Designing a minibinder against GemA

A lysine on one of the helices of GemA protein, the target here, meets two aspartates of a 72-residue minibinder at once. The same target helix presents several small alanines, an isoleucine, a histidine and more lysines, so the site mixes nonpolar surface with positive charge.

Target sequence: MTFTDSAASRKADLAKIHIAKKQLGLDDDTYRAMLQAHGGTSSSKDLTSAGAARVLAHLRRAGFKATAPSKGRRPSTTADRSALLGKIEAQLADAGRPWSYADSMANRMFKVDKVSWLDAEQMGKIIAALSYDAQRRSPVKTGE

Starting binder: SYHYSPREMEARRIMKDFSNNLEKYGEYLSQEYMENTLEELLNIEYFAGFELLLAVDPEFDKQFDKLMDKLD

Co-folded model of the target and the binder:
Amino acid sequence: MTFTDSAASRKADLAKIHIAKKQLGLDDDTYRAMLQAHGGTSSSKDLTSAGAARVLAHLRRAGFKATAPSKGRRPSTTADRSALLGKIEAQLADAGRPWSYADSMANRMFKVDKVSWLDAEQMGKIIAALSYDAQRRSPVKTGE
Amino acid sequence: SYHYSPREMEARRIMKDFSNNLEKYGEYLSQEYMENTLEELLNIEYFAGFELLLAVDPEFDKQFDKLMDKLD
């Protein structure tokens, strides 16, 4: 059954507009001028359903291709690794340690020179090790 | 109850993973992770399932709004 909810269709178009910006390599100034010229607003959040449709139509004329290859899903491990690396960055910042500290851990634990080269399971083990390091620096728990 | 297609179940899995990571990592989630999540949802093979979920699954809709807020 074809779905016709205009609110859901609008949100789907906003998502496509974001991907088109990335695919076409538009800088922020060009992107916002395009939103204003074709959508009537400088922020995608403020686009109406009709505005979003006009912007997307323009982007398709400019070369946006919604038929990008779908052969082989983007590896979810890449998305997971980026989130885990962000957590590692936060733990390092909280501990006042440089990235070289995490790289040294990756070398010791897995013989990998950069923590950013680890897979998600290995990054999880780095996160656990940094958590134990934080606990040892803090007099909070009586864990044995 | 509504019976989700394989494509809809995949989109729901992607958004559930995002919601779990948002809860665990919050503001430390990278911009690259947000963009990759959106790209997975918008894979052409999943588009029809994604749009329908925005209308019929309130939790998916709420999670999508959080993702778009992070991208804005």
């Amino acid at each position: 059954m074809t779905f016709t909810d205009s609110a859901a269709s609008r949100k789907a178009d906003l998502a496509k507009i974001h991907i088109a910006k990335k695919q076409l390599g538009l800088d922020d100034d060009t992107y916002r001028a395009m939103l204003q010229a074709h959508g009537g607003t400088s922020s995608s959040k403020d686009l109406t359903s009709a505005g979003a449709a006009r912007v997307l139509a323009h982007l398709r004329r400019a070369g946006f291709k919604a038929t990008a290859p779908s052969k082989g899903r983007r590896p979810s491990t890449t998305a997971d690794r980026s989130a885990l690396l962000g957590k590692i960055e936060a733990q390092l910042a909280d501990a006042g340690r440089p990235w070289s500290y995490a790289d040294s851990m990756a070398n010791r634990m897995f013989k990998v020179d950069k923590v950013s080269w680890l897979d998600a399971e290995q990054m999880g083990k780095i996160i656990a090790a940094l958590s134990y390091d934080a606990q040892r620096r803090s007099p909070v728990k009586t864990g044995e | 109850s509504y019976h989700y297609s394989p494509r809809e179940m995949e989109a729901r899995r992607i958004m559930k993973d995002f919601s779990n990571n948002l809860e665990k990592y919050g503001e430390y989630l990278s911009q690259e992770y947000m963009e990759n999540t959106l790209e997975e949802l918008l894979n052409i093979e999943y588009f029809a399932g994604f749009e329908l979920l925005l209308a019929v699954d309130p939790e998916f809709d709420k999670q999508f709004d959080k993702l778009m807020d992070k991208l804005d």

That lysine is target K11, and its partners are binder D61 and D65 in helix 4. The binder's helix 2 lies against target A15, I19 and K22, while helix 3 covers target F3, D5, A8, S9 and A12. All structures and binding outcomes below are computational estimates, and none has been measured. Each candidate is made from, and compared with, the best design so far, called the reference. Mutations are at binder positions and carry forward only where stated.

1. What does L29M, in a binder loop, do to the starting design? Result: Predicted binding is about the same. Leucine only grazes target A83, and methionine is just as loosely placed against target T78, A79 and D80. The binder shifts, bringing its Y25 against target T78 and A79 and giving its Y28 a backbone hydrogen bond with target D80, to no net advantage.

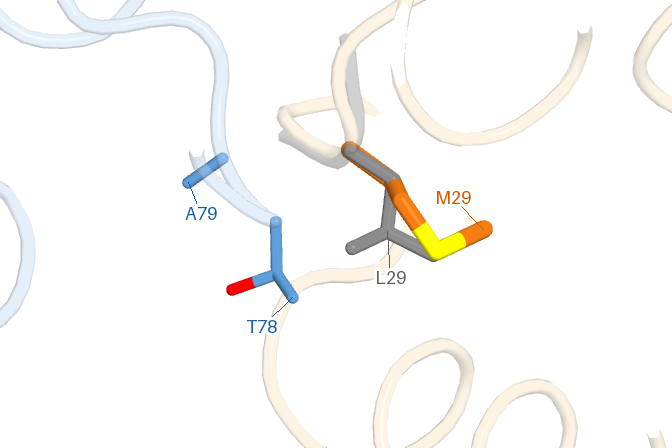
L29M is shown near target T78 and A79, with the old side chain gray, the new one orange and target residues blue. The close-ups each come from a single predicted structure, whose polar contacts are dashed; a bond that most other predictions lack is treated as absent in the text.

2. How does E45I, which replaces a loop acid with a branched hydrocarbon, compare? Result: It is predicted to strengthen binding and becomes the reference. Neither side chain keeps a steady contact with the target. As the pose shifts, binder Y25 meets target E89 and binder L42 leaves target K16. These contacts do not explain the gain, which may be an indirect effect of the loop.

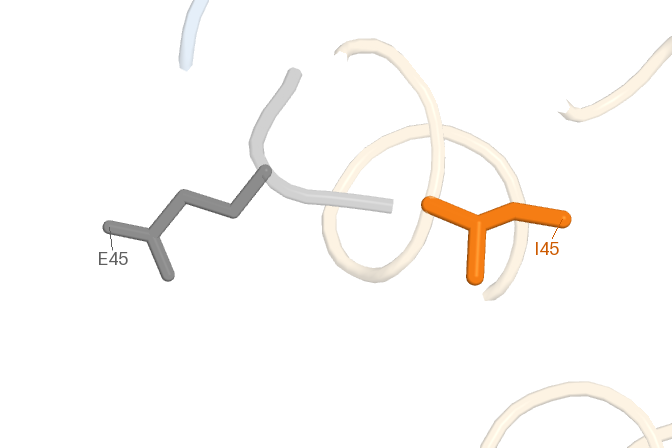
E45I is shown with no target residue close enough to draw.

3. What follows from L42R in helix 2 together with Y46G in the adjoining loop? Result: The candidate is superior by the score, and both mutations join E45I in the reference. Arginine rests against target I19 as leucine does, and takes over the hydrogen bond to the backbone of target A66 from the tyrosine. Its long stem and polar tip plausibly suit both jobs, while glycine makes no lasting contact. The pose shifts, binder Y25 and Y28 meet target L84 and K87, and the salt bridge to target K22 passes from binder E39 to E35. Neither mutation can be credited alone.

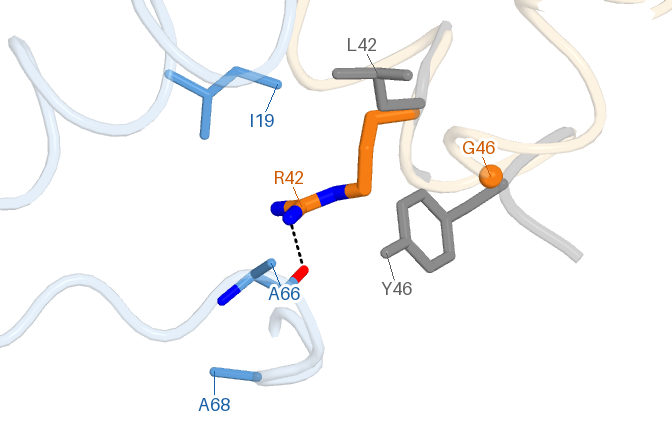
L42R and Y46G are shown with target I19, A66 and A68.

4. How does the complex respond to F64D in helix 4? Result: The mutation is predicted to destabilize it. Phenylalanine lies against target K11 and A15. Aspartate keeps the lysine contact and adds a salt bridge, but gives up A15, as does binder F47 in the shifted pose. Another charge pair apparently fails to repay the lost nonpolar cover.

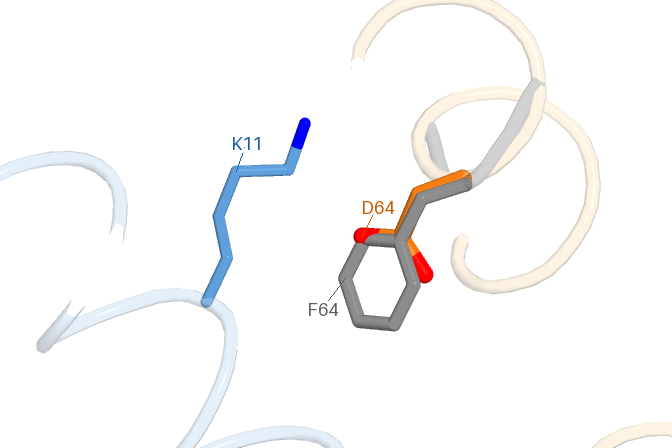
F64D is shown beside target K11.

5. What is the effect of E39D, which shortens an acid in helix 2? Result: The candidate is level with the reference by the score. Glutamate leans on target I19, whereas aspartate forms a salt bridge with target K22, so one interaction may simply offset the other.

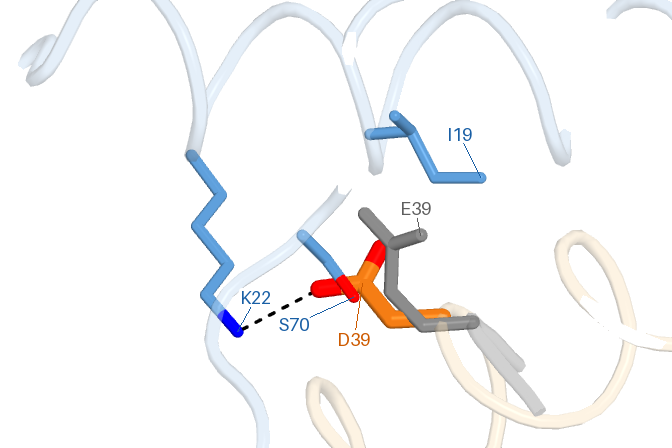
E39D is shown with target I19, K22 and S70.

6. What happens when A55R in helix 3 accompanies D61Y in helix 4? Result: This is expected to be a far weaker binder. Alanine fits against target F3 and D5, while arginine pairs with D5 and loses F3. Tyrosine still touches target K11 but cannot reproduce the aspartate's salt bridge. The pose also moves, and this candidate alone cannot divide the cost between its mutations.

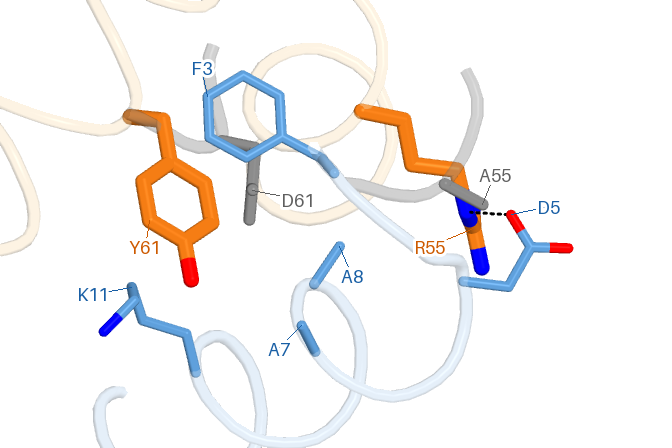
A55R and D61Y are shown with target F3, D5, A7, A8 and K11.

7. Where does D65L, in helix 4, rank? Result: It is inferior by the score. The salt bridge to target K11 gives way to simple packing, and the one between binder E35 and target K22 disappears too. Leucine can lie along a lysine's hydrocarbon stem but offers nothing to its charge, a likely reason for the decline.

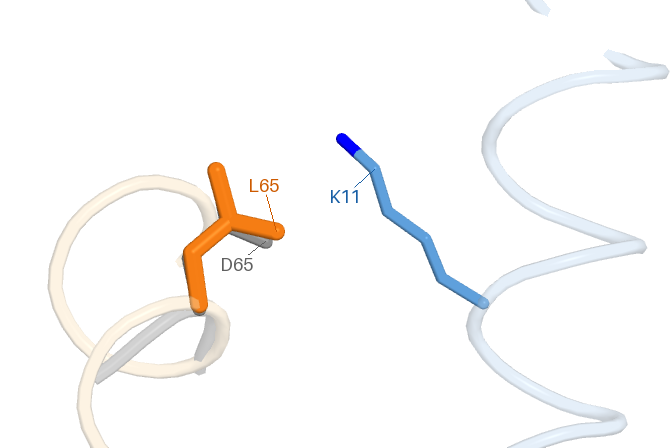
D65L is shown next to target K11.

8. What does reversing a helix 2 charge with E35R do? Result: It is predicted to weaken binding. Glutamate both lies against target K22 and forms a salt bridge with it, whereas arginine finds no steady partner. With no other contacts changing, the simplest inference is that this lysine favors a negative neighbor.

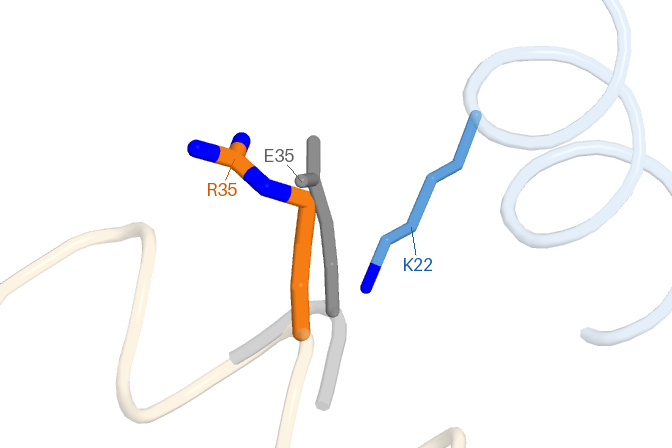
E35R is shown with target K22.

9. How does E35W fare alongside D72Q, at the binder's last residue? Result: The pair is predicted to destabilize the complex. Tryptophan spreads over target H18, I19 and K22 but forfeits the salt bridge. Binder D72 hydrogen-bonds with target R32, S43 and S44, while glutamine only brushes target K21, R32 and K45. A new salt bridge between binder E40 and target R74 seems insufficient to compensate, and either mutation could be responsible.

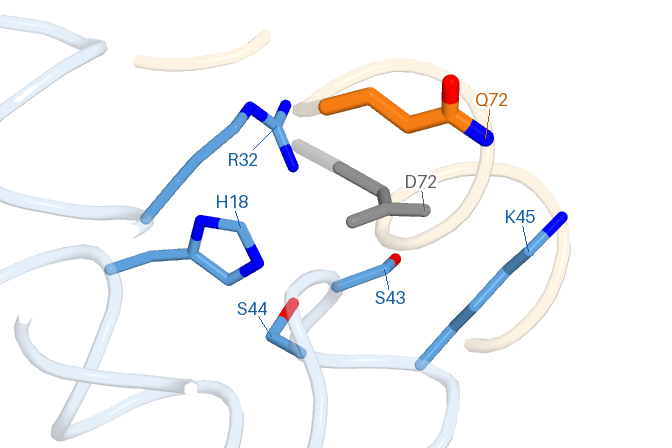
D72Q is shown with target H18, R32, S43, S44 and K45.

10. What comes of E51D, which shortens an acid in helix 3? Result: The candidate is far inferior by the score. Glutamate sits against target A8 and S9 and hydrogen-bonds to the serine, while aspartate scarcely reaches target A8 and A12. Binder E39 and F47 also lose their contacts with target I19 and A15, respectively. Since the charge is unchanged, reach is probably what matters.

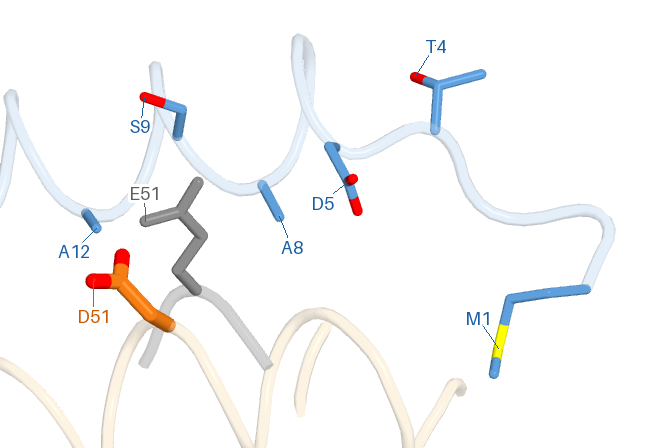
E51D is shown with nearby target residues, including A8, S9 and A12.

11. How do E32M and R42E, both in helix 2, affect the design? Result: They are predicted to weaken binding greatly. In the reference, binder E32 hardly meets target K22, while binder R42 contacts target I19 and hydrogen-bonds to the backbone of target A66. Glutamate could not donate such a bond, which may contribute. However, the candidate cannot be placed reliably on the target, so its contacts are unknown and neither mutation is singled out.

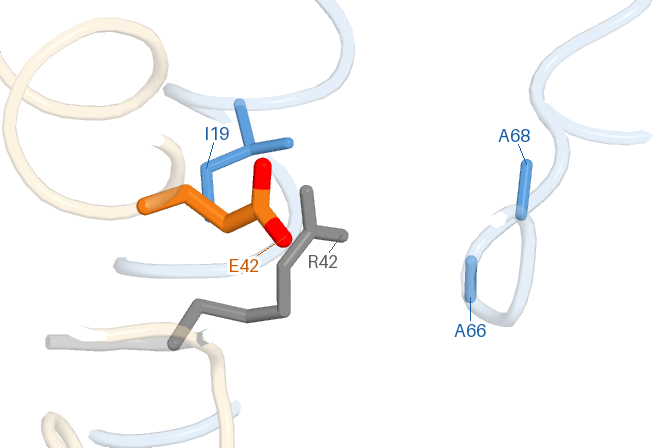
R42E is laid onto the reference pose, with target I19, A66 and A68.

12. What does D72H do at the end of the chain? Result: A weaker binder is expected. The aspartate's hydrogen bonds to target R32, S43 and S44 are replaced by glancing contacts with target H18, K21, D28, Y31 and R32. The pose shifts, and binder E35 loses its salt bridge. A compact carboxylate appears better suited than a ring to accepting hydrogen bonds from the two serines.

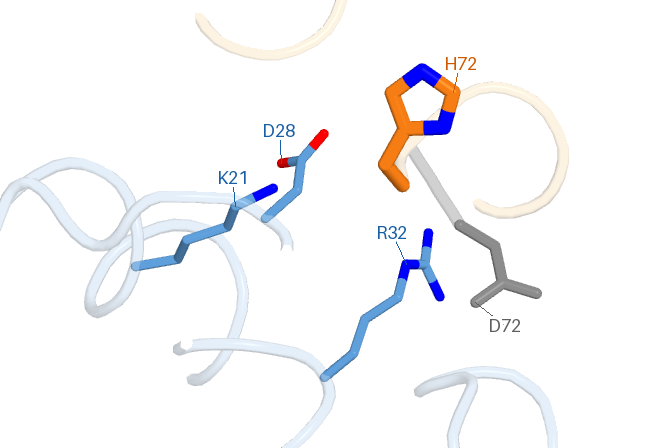
D72H is shown with target K21, D28 and R32.

13. How does D61Y perform by itself? Result: It is predicted to weaken binding. Tyrosine settles against target A7 and K11 in a shifted pose, but that packing seems a poor exchange for the salt bridge to K11. The loss is smaller than in candidate 6, which suggests that A55R adds a cost there.

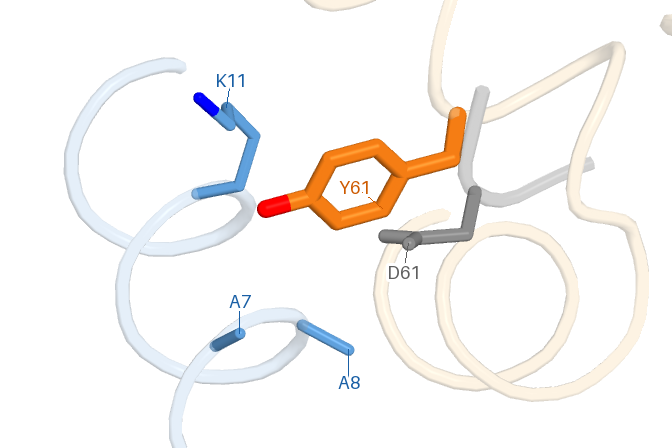
D61Y is shown with target A7, A8 and K11.

14. What changes with L71V, near the end of helix 4? Result: The score places it as inferior to the reference. Both side chains touch target H18, so the direct contact does not explain the difference. Elsewhere, binder L38 moves from target A15 to H18, and binder D72 stops packing against target S43. Valine's shorter reach or lower preference for helices may play a part.

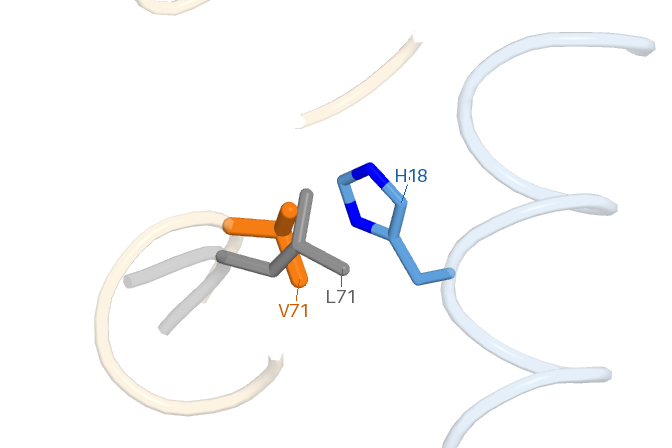
L71V is shown beside target H18.

15. What is the outcome of E40N, which removes a charge from helix 2? Result: The predicted stability of the complex is essentially unchanged. Glutamate has no steady target partner, and asparagine picks up a contact with target P75 that appears to count for little.

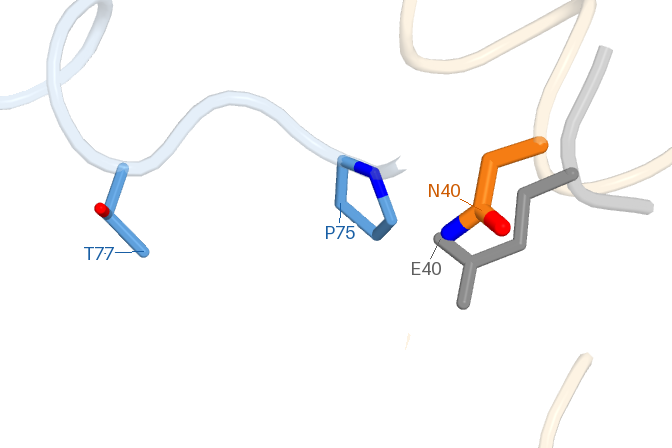
E40N is shown with target P75 and T77.

16. How does the helix 2 combination of Y33N and E35D compare? Result: It is expected to be a weaker binder. Asparagine loses the tyrosine's contact with target A79, and aspartate touches target K22 without forming the salt bridge. Binder Y25 also leaves target L84 as the pose moves. Both new side chains may be too short, though their effects are not separated.

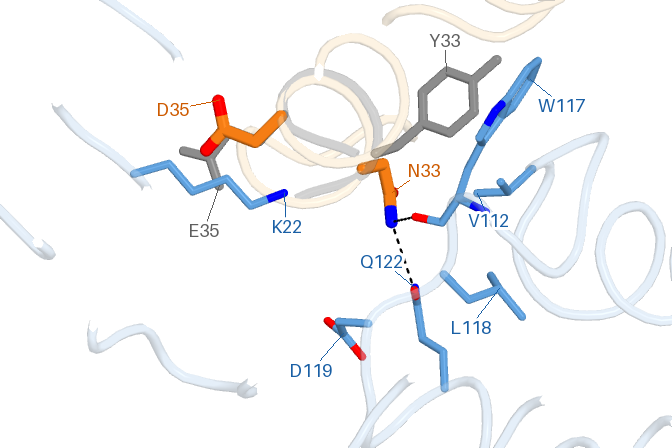
Y33N and E35D are shown with target residues including K22, V112, W117 and L118.

17. What does F50L, an aromatic-to-aliphatic change in helix 3, bring? Result: It is predicted to stabilize the complex and is carried into the reference. Phenylalanine rests on target A15, which leucine only skims, and binder F64 loses its contact with that alanine as well. The contacts do not account for the gain, although a smaller side chain might fit more easily among its neighbors.

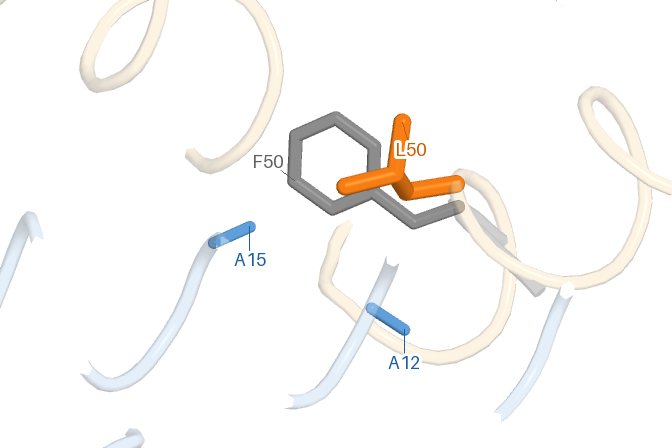
F50L is shown with target A12 and A15.

18. How does this reference respond to D61P in helix 4? Result: Binding is predicted to weaken. The salt bridge to target K11 dwindles to a faint contact, and the pose shifts. Proline may also disturb the helix, but loss of the charge is the explanation it shares with tyrosine at this position.

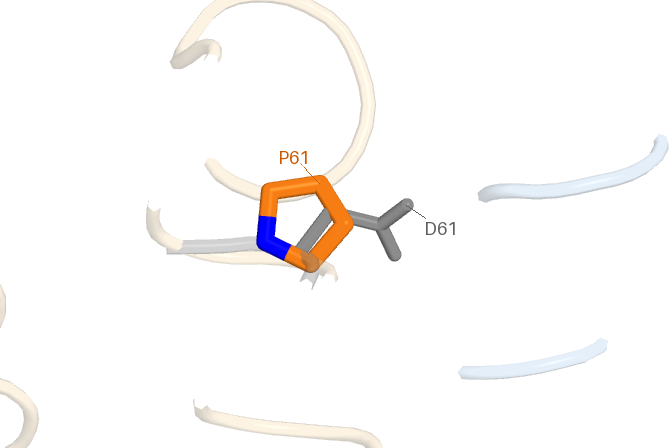
D61P is shown with no target residue near enough to draw.

19. What do E35A in helix 2 and D72Y at the chain's end do together? Result: They are predicted to destabilize the complex severely. Alanine loses both the packing and the salt bridge with target K22. Tyrosine gives up the hydrogen bonds to target S43 and S44 and only grazes the surrounding surface. In the shifted pose, binder N36 hydrogen-bonds to target K22. Removing two polar anchors at once may explain the size of the drop, but their shares are unknown.

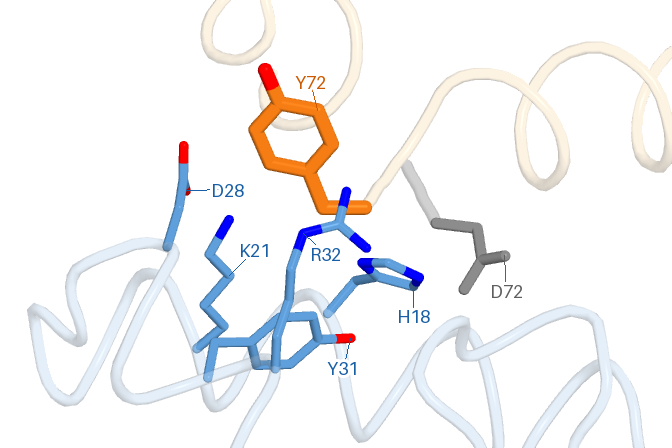
D72Y is shown with target H18, K21, D28, Y31 and R32.

The best design overall is candidate 17, which carries E45I, L42R, Y46G and F50L. It is expected to be a far stronger binder than the start, and its interface is predicted with confidence.

Final binder: SYHYSPREMEARRIMKDFSNNLEKYGEYLSQEYMENTLEELRNIIGFAGLELLLAVDPEFDKQFDKLMDKLD

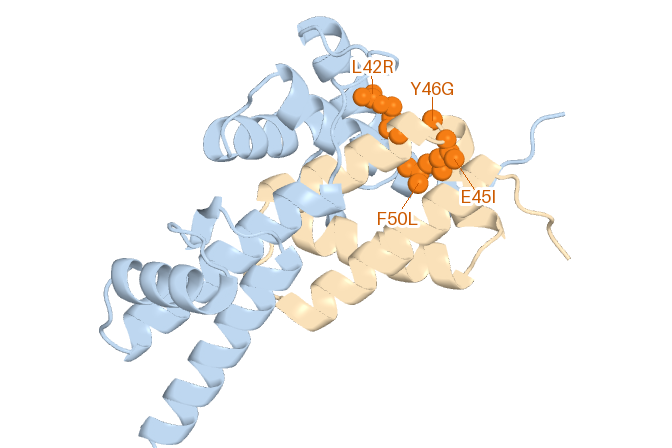
The final complex is shown with the target pale blue, the binder pale orange and the side chains that differ from the start as orange spheres.

The predictions favor a binder that meets GemA's lysines and serines with well-placed acids. Binder D61 and D65 pair with target K11, binder E35 pairs with target K22, and binder D72 hydrogen-bonds to target S43 and S44. Position 51 appears to need the full length of glutamate to reach target A8 and S9.

Between these anchors, the predictions favor nonpolar cover: binder L38 and F47 over target A15 and I19, binder F64 along target K11, binder L71 against target H18, and a small residue at 55 beside target F3 and D5. They also prefer arginine at 42 combined with glycine at 46, although in the final model that arginine retains only its packing against target I19. Isoleucine at 45 and leucine at 50 are favored for reasons the contacts leave open, while positions 29, 39 and 40 tolerate the mutations tried.

The predictions argue against trading an anchoring acid for a hydrophobic, aromatic or positive side chain, shortening binder E51 or L71, and placing aspartate at 64 or proline at 61. An added contact is a poor guide by itself, because what the old side chain supplies may be worth more.